User: The target is a DUF6985 domain-containing protein from Rhodopirellula.

Target sequence: MTDAELVDAITKGDEIPIGYFDESPIKVKNDSVSTEEAIEALKNFLRLTSADRLADSRHPFAYYQFMVHECGNDLLGKQSGQLKEPTQVWEYVTPLHFYFAKSDDKMHVVLEANVAWYSHGMVMSWENGNTLVRVSEFDGTTTNDNPEYVFCTYKQEFNTKRS

Starting binder sequence: GMDELIDFLRETKKDSDKGKIRRRSNAAAQYLEESEPEEITLEKLEAILELVHAMGRAEVLYEALLDILEEDPGLEAAREGAEKARAVVEADS

A model of the two together, with the target as the first chain:
Amino acid sequence: MTDAELVDAITKGDEIPIGYFDESPIKVKNDSVSTEEAIEALKNFLRLTSADRLADSRHPFAYYQFMVHECGNDLLGKQSGQLKEPTQVWEYVTPLHFYFAKSDDKMHVVLEANVAWYSHGMVMSWENGNTLVRVSEFDGTTTNDNPEYVFCTYKQEFNTKRS
Amino acid sequence: GMDELIDFLRETKKDSDKGKIRRRSNAAAQYLEESEPEEITLEKLEAILELVHAMGRAEVLYEALLDILEEDPGLEAAREGAEKARAVVEADS
Repeated sequence: MTDAELVDAITKGDEIPIGYFDESPIKVKNDSVSTEEAIEALKNFLRLTSADRLADSRHPFAYYQFMVHECGNDLLGKQSGQLKEPTQVWEYVTPLHFYFAKSDDKMHVVLEANVAWYSHGMVMSWENGNTLVRVSEFDGTTTNDNPEYVFCTYKQEFNTKRS
Repeated sequence: GMDELIDFLRETKKDSDKGKIRRRSNAAAQYLEESEPEEITLEKLEAILELVHAMGRAEVLYEALLDILEEDPGLEAAREGAEKARAVVEADS
């Protein structure tokens, strides 16, 4: 897509083929940040592929494992004990839409998704559109500002604390 | 009744465990929202009782179960759960 086509699409909230999700058409909307900066981050994100998604699987899987640990089989129910490998997590993730947020002078591409294991969904955030820096429940924040609820491990990967 | 229990569980915001009770409360609320009264198991009711008891509100579960039993007295899980919840409420009084 040309830059002009991307600007039009994200202004309207149109669906864009997303390589990270196997070219699935997913809504992308910019309501709140500079369109010029959003387009640059979006172009970076659109270069990602399903191979990148599979390589990232350990992060949403850690979120799943955290919820199983927090709530146990007694409360969380049907999903506990079913996921054995990180890549299986994507069978239980439903992307809803992407948007943009700026934090620390860096544009982020942000995904909101439903997940089968918890009602408060999942947020994933890519700094500059290409660096995954957040995987968490939806808590009203889109960046790495509340570490108690963040399961993304790109910057915290070498600190193997659970949560 | 049940609507009040679900509302209580959904409105839990923060506690001493930095969101653990909030997450468990939201999971419990989701289970109750998705379940018909006859689908609710005793195992789940015991877990929910432990949760609301830790928050000092076991009576909210007890009252919800009494409302279920008023409509359908034959639901064994609800009856047993109500007996357990009653015992907790009485022990705390």

All structures and changes in binding here come from prediction, not measurement.

Is the binder predicted to bind better with glutamine 30 to histidine, in its second helix?

Advisor: No, about the same. Neither version has a reliable placement on the target, so there are no contacts to compare. The starting design remains the template.

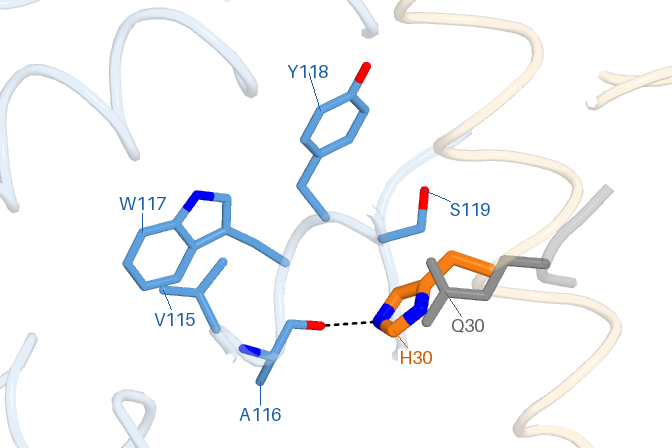
Glutamine 30 to histidine near the target's Tyr118 and Ser119, with the old side chain gray, the new one orange and target residues blue. Dashes in these pictures mark polar contacts in a single prediction; the discussion ignores those that don't recur across predictions.

User: Compare arginine 24 to leucine, in the same helix, with the template. Which is expected to bind more tightly?

Advisor: The template. This candidate trades a long, positive side chain for a nonpolar one, but with both poses uncertain, no particular contact explains the predicted drop.

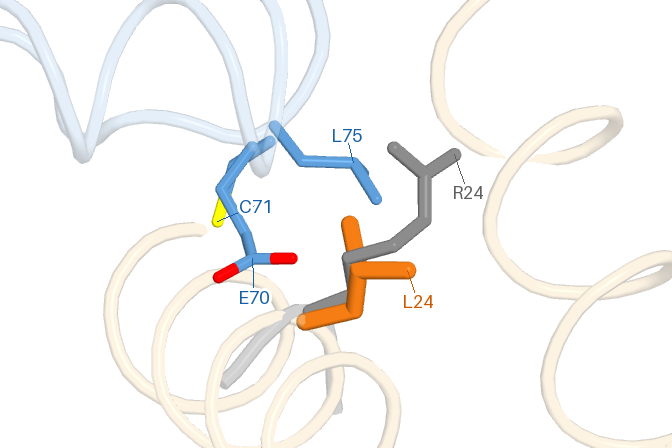
Arginine 24 to leucine, with the target's Glu70, Cys71 and Leu75.

User: I only want edits that improve predicted binding. Does arginine 24 to glutamate qualify?

Advisor: It doesn't; predicted binding goes down. The pose is still unresolved. Since removing and reversing the charge both hurt, the binder's arginine may be useful here, and it stays.

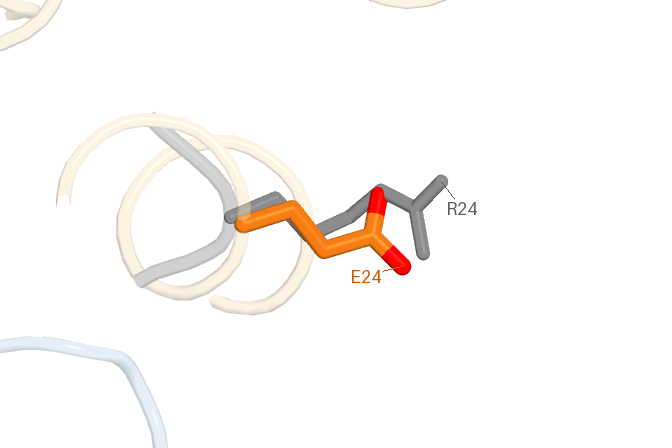
Arginine 24 to glutamate, with the old binder laid onto the new pose and no target residue close enough to draw.

User: What's the predicted outcome of alanine 27 to isoleucine, also in the second helix?

Advisor: A reduction. Isoleucine adds considerable nonpolar bulk, but neither version docks convincingly, so the cause is unclear. The template is unchanged.

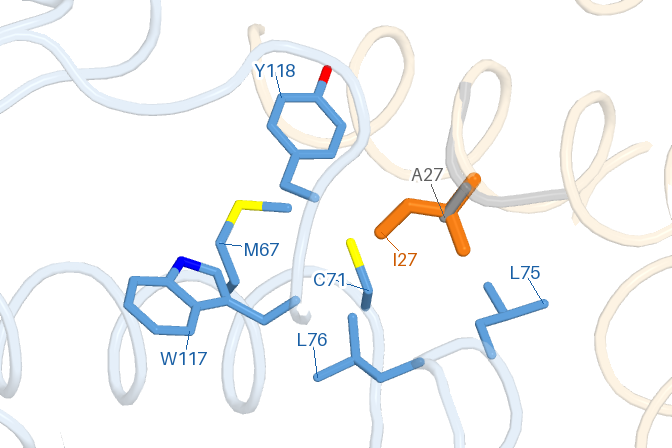
Alanine 27 to isoleucine, with the target's Cys71, Leu75, Leu76 and Tyr118.

User: Does modelled binding improve with alanine 47 to glutamate, in the third helix, plus glycine 74 to aspartate, in a binder loop?

Advisor: No, it gets worse. Both edits add negative charge, and their effects can't be separated. There is still no dependable pose to explain the result, and neither edit is kept.

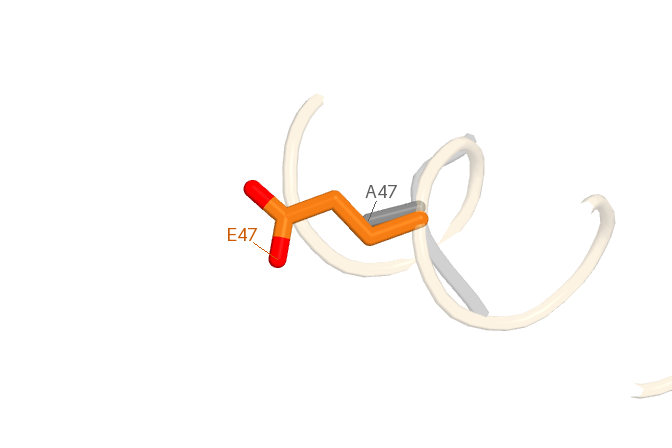
Alanine 47 to glutamate, with the old binder laid onto the new pose and no target residue within drawing range.

User: Which should bind more tightly, the template or a candidate with glutamate 4 to leucine, in the first helix, and alanine 47 to serine?

Advisor: The candidate is predicted to, and it becomes the template. A credible pose now emerges, in which the binder's Ser47 hydrogen-bonds to the target's Asp74 and rests against its Leu75. The binder's Leu4 makes no consistent target contact. Serine's small hydroxyl suits an acidic neighbor, and shedding a glutamate might ease repulsion, but neither edit can be credited alone.

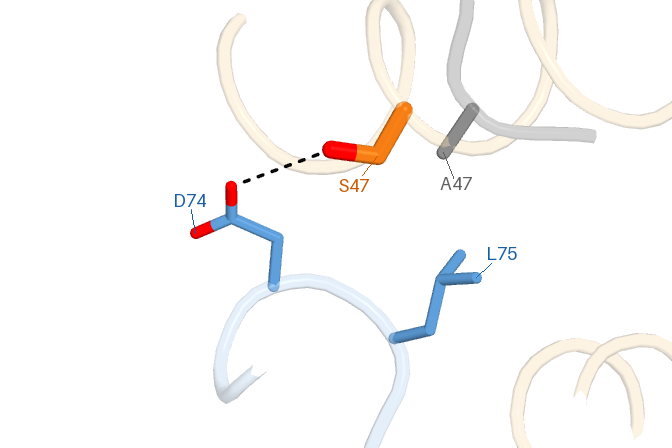
Alanine 47 to serine, with the target's Asp74 and Leu75.

User: Does arginine 10 to tyrosine, in the first helix, qualify as a predicted improvement?

Advisor: It qualifies; predicted binding goes up. The binder's Arg10 hydrogen-bonds to Ser119 in a target loop, whereas Tyr10 packs against that residue. A broad ring may fit there better than a flexible, charged chain, even without the hydrogen bond. This candidate is the new template.

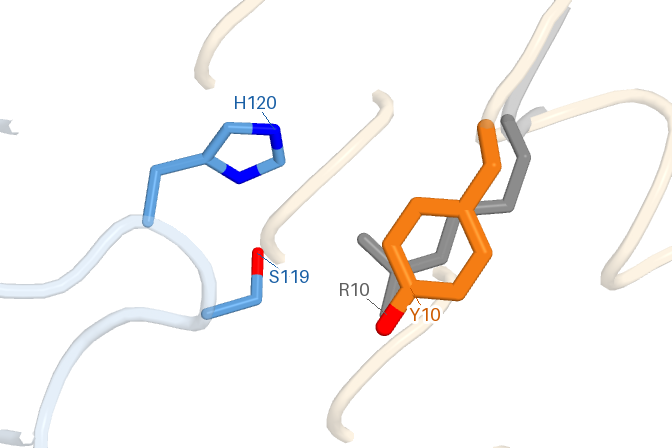
Arginine 10 to tyrosine, with the target's Ser119 and His120.

User: What's the computed effect on binding of alanine 27 to threonine?

Advisor: A reduction, so alanine stays. The binder's Ala27 sits against the target's Cys71, Leu75 and Leu76, and Thr27 touches the same residues. That patch is largely nonpolar, so threonine may be burying its hydroxyl without a good partner.

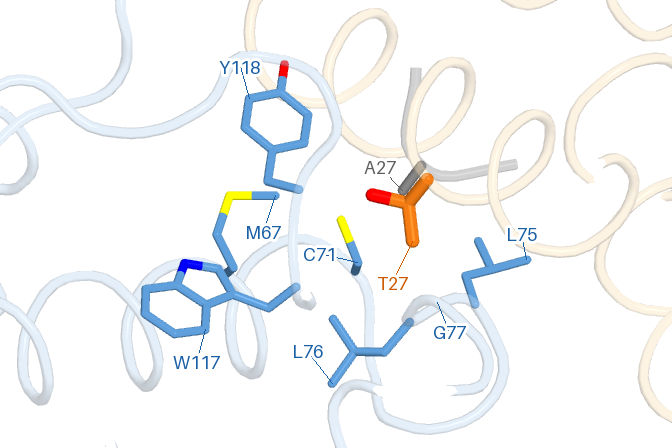
Alanine 27 to threonine, with the target's Cys71, Leu75 and Leu76.

User: Is binding predicted to improve with lysine 20 to histidine, in the second helix?

Advisor: No, it is much worse, and the template stands. The binder's Lys20 lies against the target's Glu70, while the candidate has no reliable pose. Histidine is shorter and mostly neutral, so it probably complements that acidic residue less well.

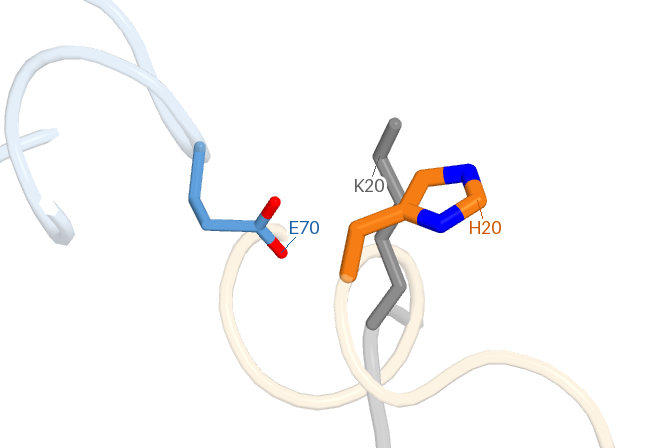
Lysine 20 to histidine, with the target's Glu70.

User: Compare arginine 24 to methionine with the template. Which has the stronger predicted binding?

Advisor: The template does. Its Arg24 hydrogen-bonds to the backbone of the target's Glu70 and Cys71, and packs against Cys71 and Leu75. With Met24 the pose becomes uncertain. Methionine, leucine and glutamate all lack arginine's positive, hydrogen-bond-donating tip, which may be why each fares worse.

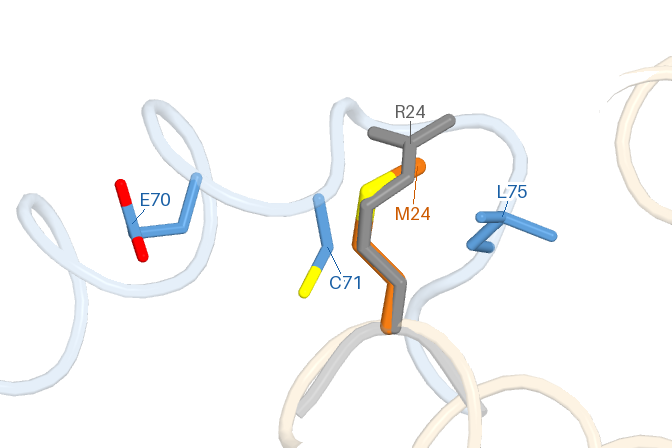
Arginine 24 to methionine, with the target's Glu70, Cys71 and Leu75.

User: Do arginine 22 to aspartate and arginine 23 to histidine, together in the second helix, qualify as a predicted gain?

Advisor: They don't; predicted binding falls sharply, so both arginines stay. In the template, Arg22 forms a salt bridge with the target's Glu137. The binder's Arg23 pairs with the target's Glu70 and Glu137 and lies against its Phe66, Met67, Tyr118 and Tyr149. The candidate no longer docks convincingly. Losing positive charge beside these glutamates is a plausible cause, though each edit's share is unknown.

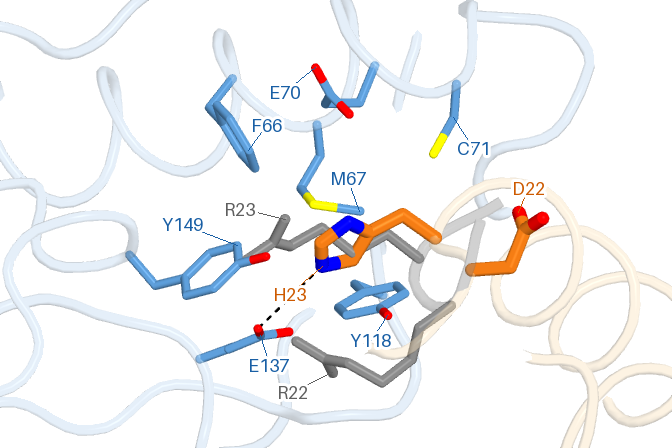
Arginine 22 to aspartate and arginine 23 to histidine, with the target's Phe66, Glu70, Tyr118 and Glu137.

User: What's the predicted outcome of aspartate 17 to tyrosine, in the loop before the second helix?

Advisor: A large reduction, and the edit is dropped. The binder's Asp17 has no lasting contact with the target, yet Tyr17 leaves the pose unresolved. Contacts don't explain this; the aspartate might help shape the binder's own loop.

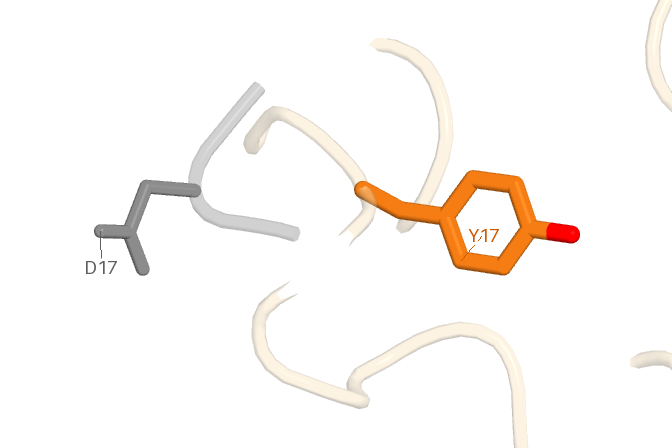
Aspartate 17 to tyrosine, laid onto the earlier design's pose, with no target residue near enough to draw.

User: Is the binder expected to bind better with glutamine 30 to asparagine plus isoleucine 48 to lysine, in the third helix?

Advisor: No, far worse, so the template holds. Its Gln30 packs against the target's Tyr118 and Ser119 and hydrogen-bonds to the Ser119 backbone, while its Ile48 just grazes the target's Leu75. The candidate has no trustworthy placement. The shorter asparagine may not reach the backbone, or lysine may disturb nonpolar packing; either edit could be responsible.

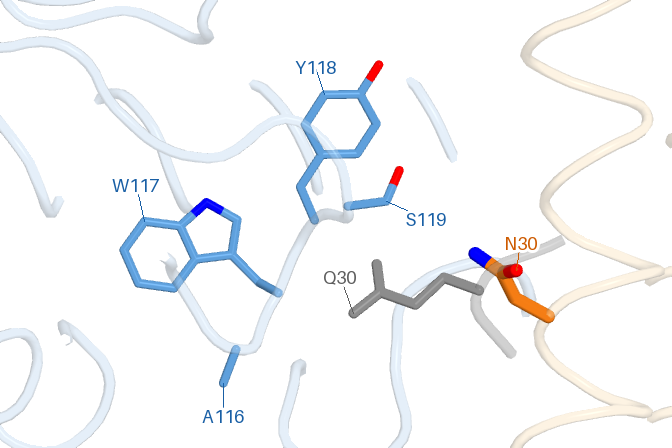
Glutamine 30 to asparagine, laid onto the earlier design's pose, with the target's Tyr118 and Ser119.

User: Which is modelled to bind more tightly, the template or a candidate with arginine 23 to lysine and glutamate 39 to methionine, in a binder loop?

Advisor: The template, by a wide margin. The candidate's pose is uncertain. Lysine keeps the charge of the binder's Arg23 but lacks the flat, forked tip that suits the target's glutamates and aromatic rings. Methionine can't form the salt bridge between the binder's Glu39 and the target's Lys78. Either change could account for the drop.

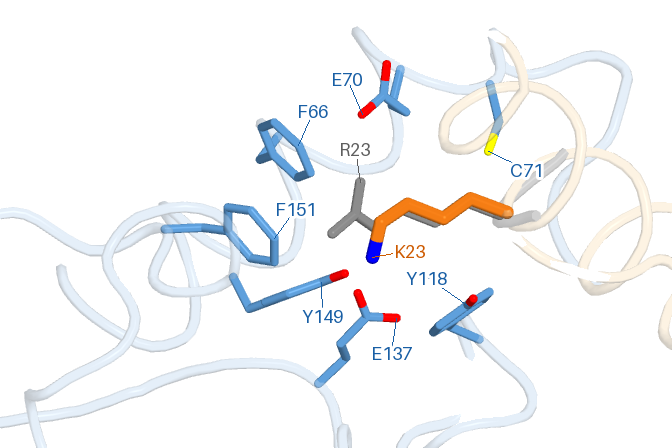
Arginine 23 to lysine, laid onto the earlier design's pose, with the target's Phe66, Glu70, Tyr118 and Glu137.

User: Does alanine 27 to valine qualify as a predicted improvement?

Advisor: It qualifies; predicted binding rises greatly, making this the template. The binder's Val27 keeps alanine's contacts with the target's Cys71, Leu75 and Leu76 and also reaches its Tyr118. The pose shifts, bringing the binder's Leu4 against Leu75 and its Phe8 against Cys71 and Leu75. Meanwhile, the binder's Arg23 loses its salt bridge to Glu137, and its Arg24 stops packing against Cys71 and Leu75.

Valine seems to fill this patch without threonine's hydroxyl. Isoleucine may be too large, although that candidate comes from the starting design, so the comparison is indirect.

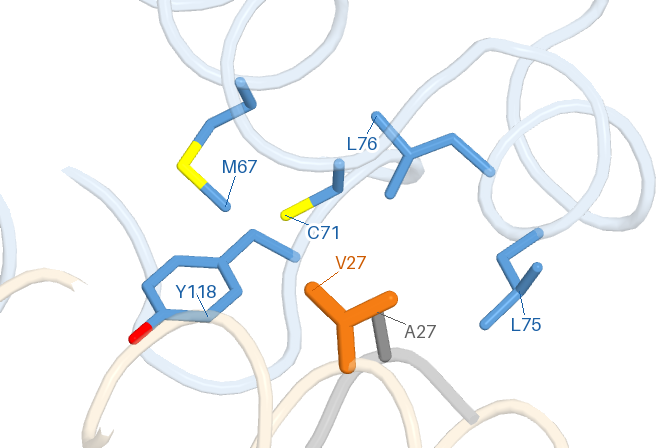
Alanine 27 to valine, with the target's Cys71, Leu75, Leu76 and Tyr118.

User: Which design is best overall?

Advisor: The valine candidate, which has a confidently modelled interface and far better predicted binding than the start. It carries glutamate 4 to leucine, arginine 10 to tyrosine, alanine 27 to valine and alanine 47 to serine.

Its sequence is: GMDLLIDFLYETKKDSDKGKIRRRSNVAAQYLEESEPEEITLEKLESILELVHAMGRAEVLYEALLDILEEDPGLEAAREGAEKARAVVEADS

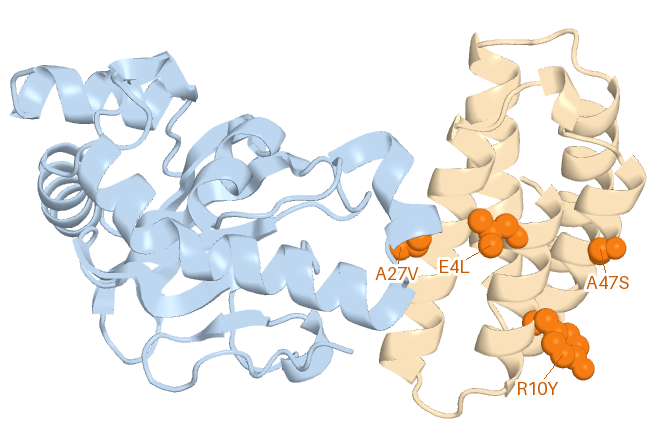
The whole final complex, with the target pale blue, the binder pale orange and side chains that differ from the start as orange spheres.

User: What does this target want from a binder?

Advisor: The predictions favor a helix, here the binder's second, that combines nonpolar packing with positive charge. Compact, nonpolar Val27 covers the target's Cys71, Leu75, Leu76 and Tyr118, with the binder's Leu4, Phe8 and Tyr31 gathered around Leu75.

Long, positive side chains suit the acidic area. The binder's Lys20 lies against the target's Glu70, Arg23 forms a salt bridge with it, and Arg24 hydrogen-bonds to its backbone. Arg23 also packs against the target's Phe66 and Met67 and bonds to the Glu148 backbone, while the binder's Arg22 pairs with Glu137.

At the target's loop, neutral amides on the binder supply hydrogen bonds, Asn26 to Tyr118 and Gln30 to the Ser119 backbone. The binder's Tyr10 and Ser47 arrive with predicted gains, but neither is among the final contacts.

The predictions argue against removing positive charge at binder positions 20 and 24, threonine at 27 and tyrosine at 17. Isoleucine at 27 also fares poorly, at least in the starting design. Edits at 22, 23, 39 and 48, and asparagine at 30, lose only as parts of pairs, so caution there rests on weaker evidence.